Design review of a nanobody against a metal-sulfur cluster assembly factor

The target, a metal-sulfur cluster assembly factor from Candidatus Nanopusillus sp.: MDDKQKILNVLKSILDPEIGYDIVSLGMVEELRIEDNKVYVKFLPTTPMCPYLPYLIEAITIKIRKLGYDVEIEIDFENQWSPERIDPEIRKKFNMQ

The starting binder, a 126-residue nanobody: QVQLVESGGGLVQAGGSLRLSCAVSGRTGNIYDAGWFRQAPGKEREFVATIRWNGDPTLYADSVKGRFTISRDTAKNMVFLQMNSLKIEDTALYYCAVWELRRGPKRGVASITQYWGQGTQVTVSS

Structure prediction before any mutation:
Amino acid sequence: MDDKQKILNVLKSILDPEIGYDIVSLGMVEELRIEDNKVYVKFLPTTPMCPYLPYLIEAITIKIRKLGYDVEIEIDFENQWSPERIDPEIRKKFNMQ
Amino acid sequence: QVQLVESGGGLVQAGGSLRLSCAVSGRTGNIYDAGWFRQAPGKEREFVATIRWNGDPTLYADSVKGRFTISRDTAKNMVFLQMNSLKIEDTALYYCAVWELRRGPKRGVASITQYWGQGTQVTVSS
Repeated sequence: MDDKQKILNVLKSILDPEIGYDIVSLGMVEELRIEDNKVYVKFLPTTPMCPYLPYLIEAITIKIRKLGYDVEIEIDFENQWSPERIDPEIRKKFNMQ
Repeated sequence: QVQLVESGGGLVQAGGSLRLSCAVSGRTGNIYDAGWFRQAPGKEREFVATIRWNGDPTLYADSVKGRFTISRDTAKNMVFLQMNSLKIEDTALYYCAVWELRRGPKRGVASITQYWGQGTQVTVSS
């Protein structure tokens, strides 16, 4: 398992408190790169005024630092999150509601 | 750079109240959110409450909802946490934090930076 996959796996343990699924499956992690010993995360909140942003940013930071990396996080305010970004298998469950 | 100094912690009996204060100084013009986290001995730091610096949204952890109230004074650069109906499990080191957003050269993308205080101890006795 490469380092990028290790990081993605720990990020899957972070649940969005409003939706209840992990931030990776929800398509909220737009980019993940590793450069030297630093991880760069581009994060897409589900709404531009997301009240959970501090909670989620701290969670991402702690999980990545526990793996031994520094971390920098950017927030994408240009692109809109939408349900089409959700993992197809999980999105089928929403549509069957 | 942003600096935070918490105050107002102490020893209090269960059922009592405390009010925490956090003075924010330095370059404060890009603060997006402010909040309180806490850390009990042997546990990871956990979320307590956040408030949008220039707006209305507040968010509380389920364990404190209805008992704690976060507020801020943007003119004085202060963040507050009113803690009522305190329980023994509220015993922790309470940290004030702010989240700064800075736009870089990329359109529509901002870096987010966290600043933390040193913490103020709250101890709730039976």

The site spans a target loop around C50, the helix that follows it, and a strand around I75. The binder's CDR1 and CDR2 meet the loop and the start of the helix, framework residues lie along the helix, and CDR3 pairs with the strand through backbone hydrogen bonds. Numbering is sequential along each chain and follows no antibody scheme.

All complexes here are computed models, and the binding outcomes are predictions drawn from them, not measurements. Each candidate is built on and compared with the reference, the best design so far.

With R52A and V109T, predicted affinity drops sharply. In the reference, binder R52 in CDR2 hydrogen-bonds to the backbone of target C50, and V109 in CDR3 rests against target E74. The candidate cannot be placed reliably. Alanine cannot supply that side-chain bond, a possible cause, though neither substitution is tested alone.

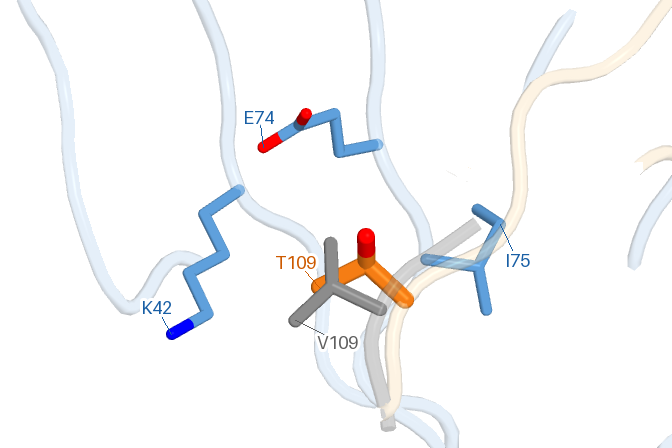
V109T beside target K42, E74 and I75, with the old side chain gray, the new one orange and target residues blue. In every panel, a dashed line is a polar contact in that particular model; the description keeps to bonds found in a majority of the models.

I'd call N54S, D56T and L59Y a predicted winner for binding, and this becomes the reference. In CDR2, L59 touches only target Y52, whereas Y59 also reaches P17 and P51. Binder S54 makes no lasting contact and T56 only grazes target M49, while P57 gains contact with target P51. Aromatic rings sit well against proline, so tyrosine may contribute, but the gain belongs to the set.

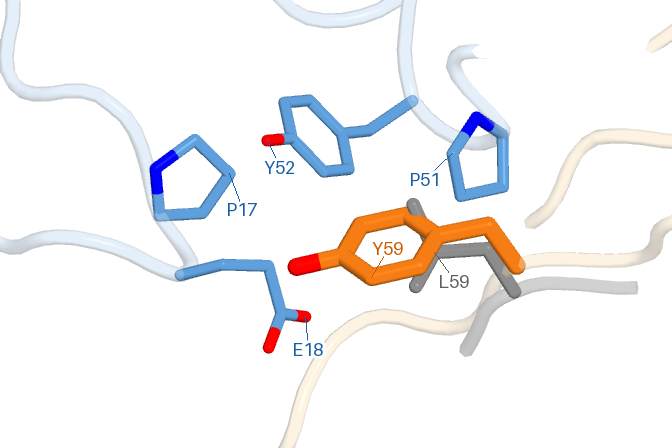
L59Y beside target P17, E18, P51 and Y52.

After P57R and R107F, modeled affinity is much lower. The substitutions remove a CDR2 proline lying against target P51 and a CDR3 arginine that skims target E78. No dependable complex emerges, so the cause stays open.

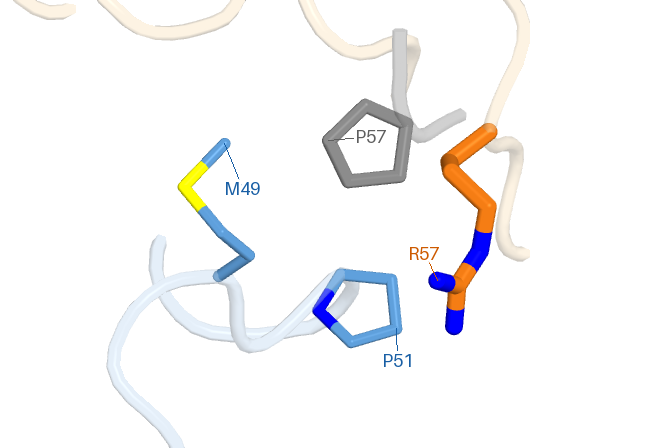
P57R beside target M49 and P51.

With K106R and S111R in place, the binder is expected to bind better, and both carry forward. In CDR3, S111's hydrogen bond to target E72 gives way to a salt bridge and packing from R111, which plausibly suits this acidic strand. Binder position 106 remains positive and close to the like charge of target K42.

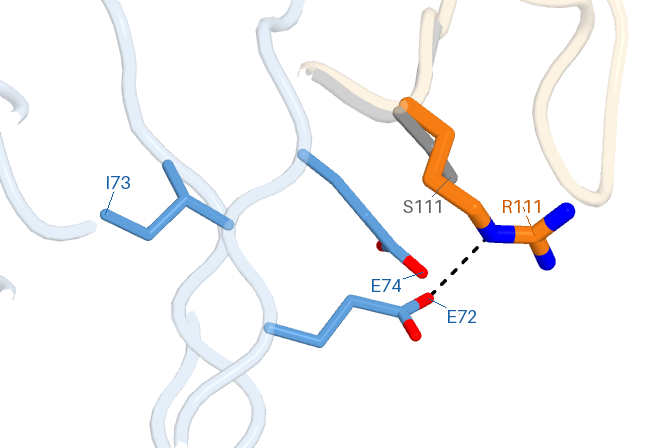
S111R beside target E72, I73 and E74.

Should the binder carry R106Y and Q114L, its predicted affinity falls steeply. Tyrosine removes the charge near target K42 but finds no stable partner. Leucine gives up Q114's hydrogen bond to target E58, and binder I112 loses its packing against target I73. Easing the repulsion apparently does not offset the other changes in CDR3.

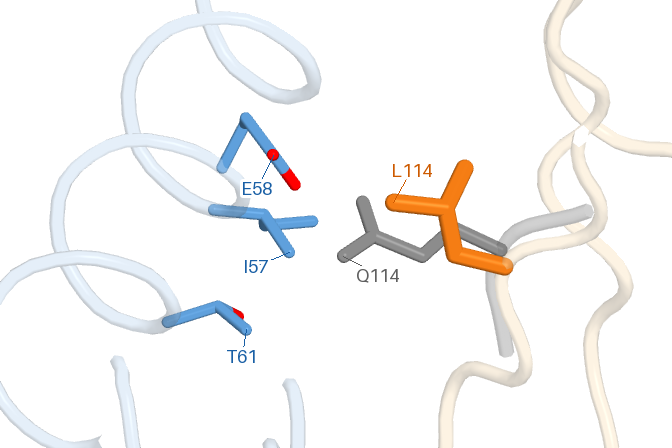
Q114L beside target I57, E58 and T61.

With R52N and T56I, affinity is expected to decrease greatly. Binder T56 has only marginal contact with target M49 to lose, whereas asparagine may be too short to keep R52's bond to target C50. That remains an inference, since the binding geometry is uncertain.

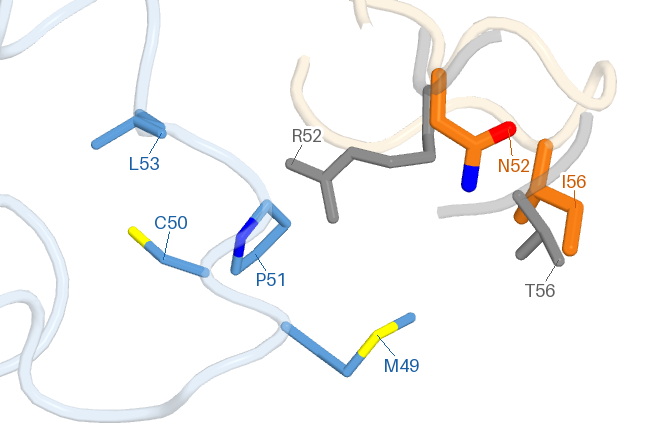
R52N and T56I overlaid on the reference pose, beside target M49, C50, P51 and L53.

I'd call P105N with A110I a heavy loser for predicted binding. Binder N105 drops proline's contact with target E74, while I110 keeps alanine's contacts with target I75 and F77. Nearby, binder G108 and Q114 lose hydrogen bonds to target E78 and E58, and I112 loses packing with target I73. The added bulk may unsettle CDR3, despite new salt bridges from its R106.

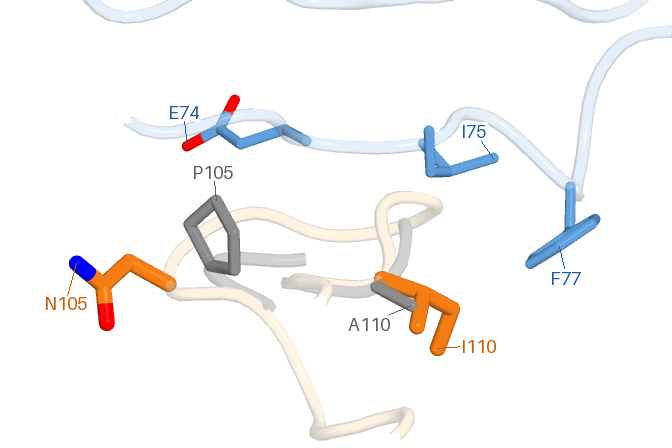
A110I and P105N beside target E74, I75 and F77.

After Y59L, W99R and Q114S, computed affinity is far lower. The binder gives up aromatic rings against target P51 and P54, along with the glutamine that bonds to target E58. No trustworthy complex results, but a charged arginine seems a poor partner for the target's nonpolar P54.

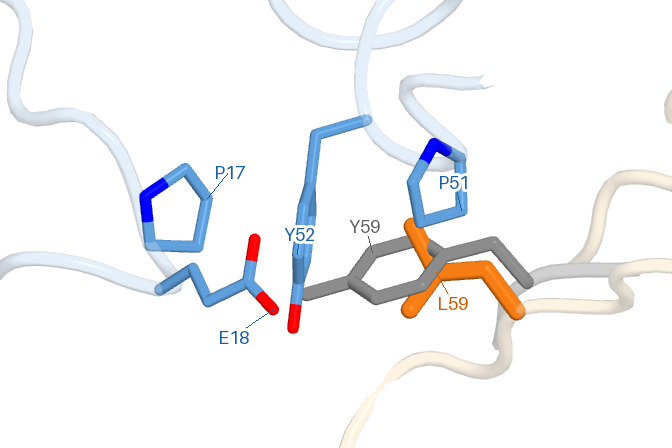
Y59L beside target P17, E18, P51 and Y52.

With P105E and Q114P in place, the binder is predicted to bind better, making this the reference. Neither new CDR3 residue holds a target contact, so their predecessors' packing with target E74 and bond to E58 disappear, while binder I112 gains contact with target L53. Proline might favor a useful loop shape, though the contacts explain little. Q114's hydrogen bond is evidently dispensable here.

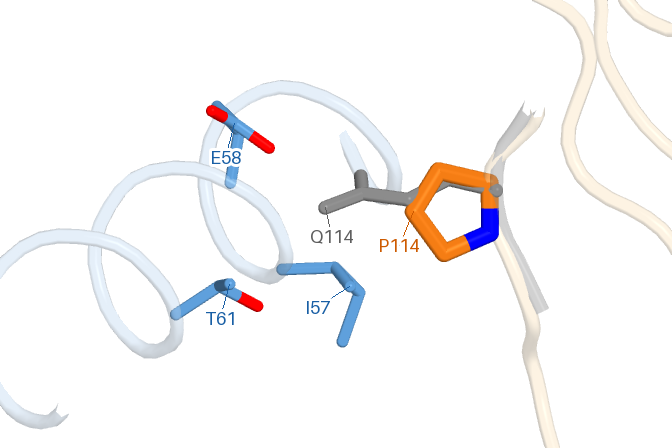
Q114P beside target I57, E58 and T61.

Should the binder carry T50L and G108D, its modeled affinity falls sharply. In the reference, binder T50 touches target P54, and G108 makes backbone bonds to target F77 and E78. The candidate has no convincing placement. Leucine may crowd the helix, and aspartate may fit poorly beside the target's acidic D76 and E78.

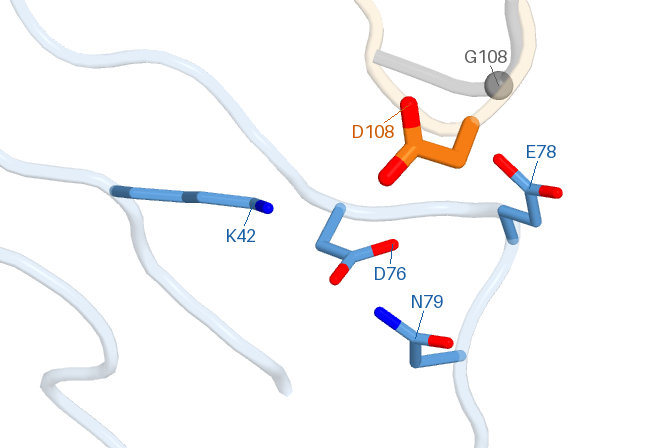
G108D overlaid on the reference pose, beside target K42, D76, E78 and N79.

With T50L, R52F and G108Y, predicted affinity decreases greatly. The same two small residues grow, the arginine bonding to target C50 goes, and the complex is again unresolved. Both G108 substitutions come with T50L, so a need for glycine is plausible but unproven.

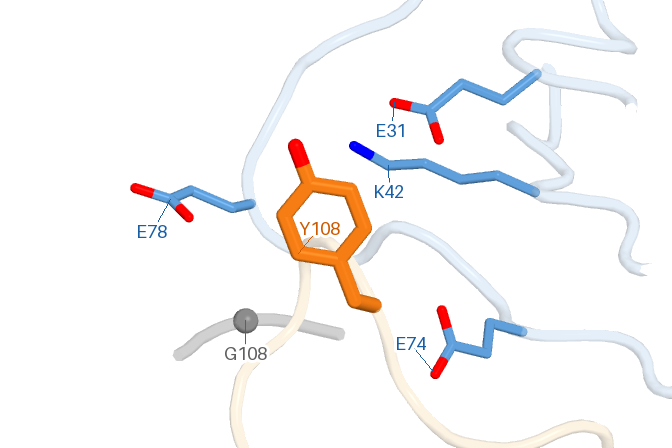
G108Y overlaid on the reference pose, beside target E31, K42, E74 and E78.

I'd call L101W with A110W a predicted loser by a wide margin. Both CDR3 positions keep their contact with target F77, and W101 adds target L53. However, binder Y32 loses both of those partners, and I112 loses its backbone bond to target I73. The large rings seem to displace their neighbors.

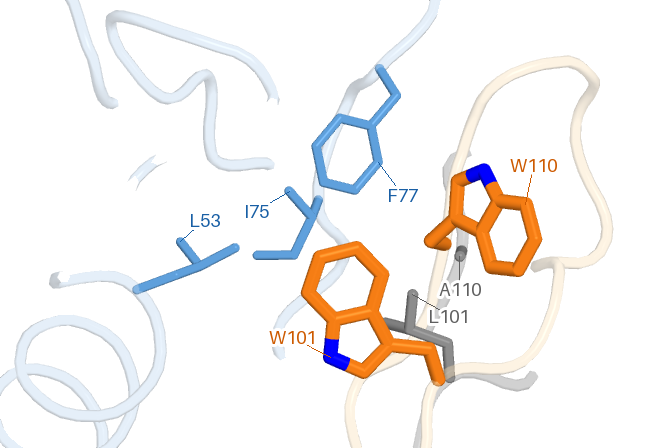
A110W and L101W beside target L53, I75 and F77.

After R52Y and Y59E, expected affinity is much lower. CDR2 loses both the arginine that bonds to target C50 and the ring that covers target P17, P51 and Y52. Glutamate is an unlikely match for that largely nonpolar patch, though there is no reliable complex to inspect.

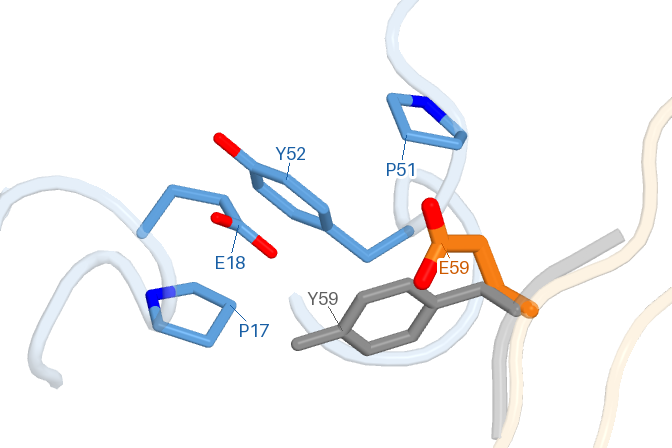
Y59E overlaid on the reference pose, beside target P17, E18, P51 and Y52.

With T56I and L101M in place, the binder is predicted to bind worse. Binder I56 loses threonine's faint contact with target M49. M101 only brushes target L53, whereas leucine sits against target F77, so poorer hydrophobic packing may be the cost.

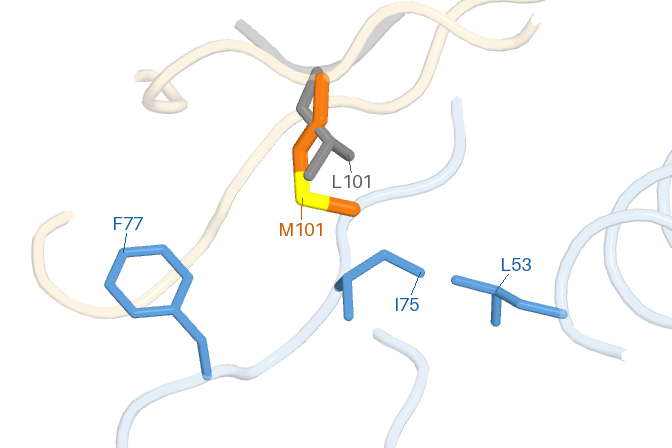
L101M beside target L53, I75 and F77.

Should the binder carry P57V and G104Q, its predicted affinity holds roughly steady, and the reference stays. Valine preserves proline's nonpolar contact with target P51, and glutamine, like glycine, hardly reaches target E74. Binder Y32 loses contact with target F77 at no evident net cost.

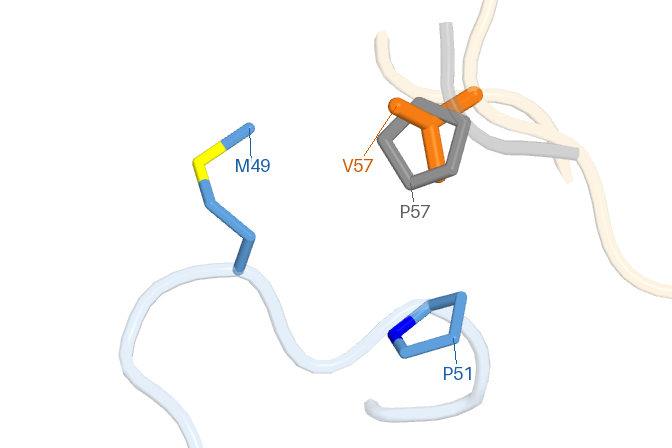
P57V beside target M49 and P51.

With D33S and R52F, computed affinity decreases steeply. In CDR1, serine retains little of aspartate's contact with target P54. Binder F52 lies against target M49, C50 and P51 but cannot donate arginine's hydrogen bond, and I112 loses contact with target L53. Nonpolar packing may be an inadequate replacement for that bond.

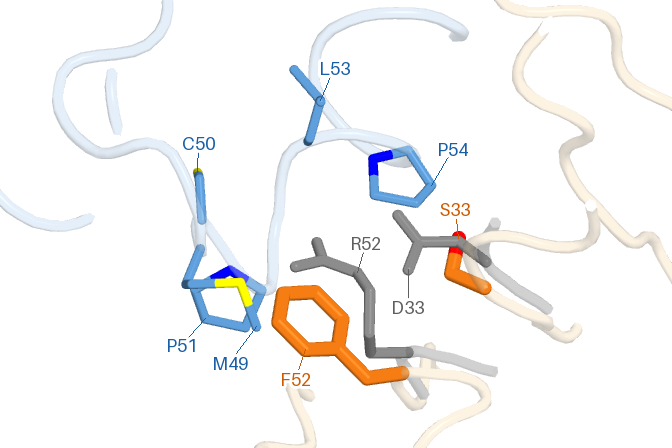
R52F and D33S beside target M49, C50, P51, L53 and P54.

I'd call D33W, T50S and Y59I a loser for modeled binding. Binder W33 reaches beyond target P54 to M49 and L53 and takes over the bond to C50, while binder R52 shifts to the backbone of target M49. Binder S50 keeps target P54 and adds a bond to the P51 backbone. These gains may be outweighed as I59 loses tyrosine's contact with target P17 and binder Y32 leaves target L53 and F77.

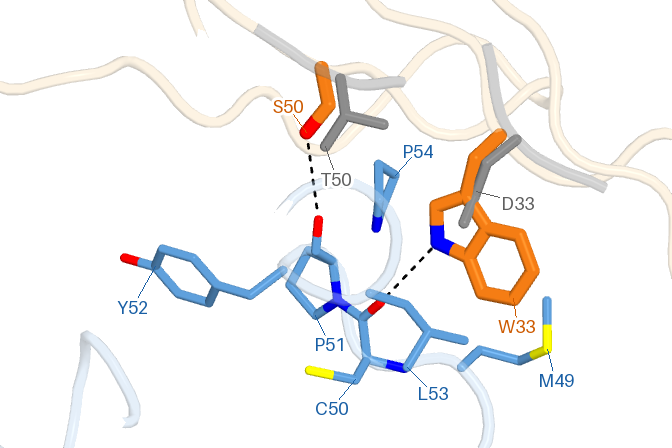
D33W and T50S beside target M49, C50, P51, Y52, L53 and P54.

The best design carries N54S, D56T, L59Y, P105E, K106R, S111R and Q114P. It has a confidently modeled interface and is predicted to bind far better than the start.

Its sequence: QVQLVESGGGLVQAGGSLRLSCAVSGRTGNIYDAGWFRQAPGKEREFVATIRWSGTPTYYADSVKGRFTISRDTAKNMVFLQMNSLKIEDTALYYCAVWELRRGERRGVARITPYWGQGTQVTVSS

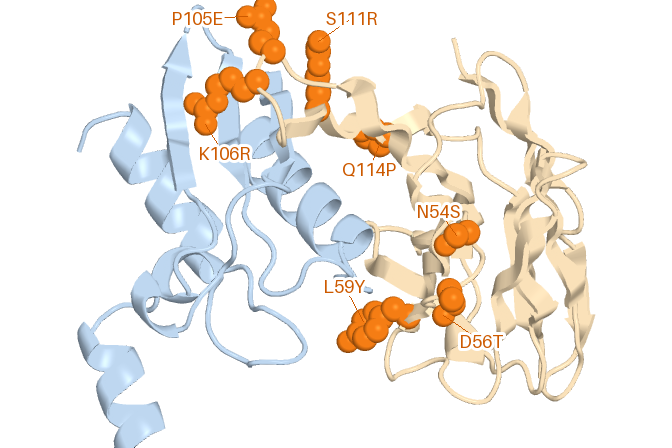
The final complex, with the target pale blue, the binder pale orange and side chains that differ from the start as orange spheres.

At the target's loop, the predictions favor a binder with arginine at 52 to bond to the C50 backbone, tyrosine at 59 to cover target P17, P51 and Y52, and a compact nonpolar residue at 57. Along the helix, they favor keeping binder D33, T50 and W99 around target P54. Framework F37, E44, F47 and W116 also contact the helix, but remain untested.

At the strand, they favor intact backbone pairing through binder G108, A110 and I112, moderate hydrophobic side chains at 101 and 112, and arginine at 111 facing target E72. Binder position 114 needs no hydrogen bond. They argue against replacing R52, enlarging 50, 108 or 110, and putting charges at 57, 59 or 99. Every candidate combines substitutions, so each of these preferences is an inference from grouped changes.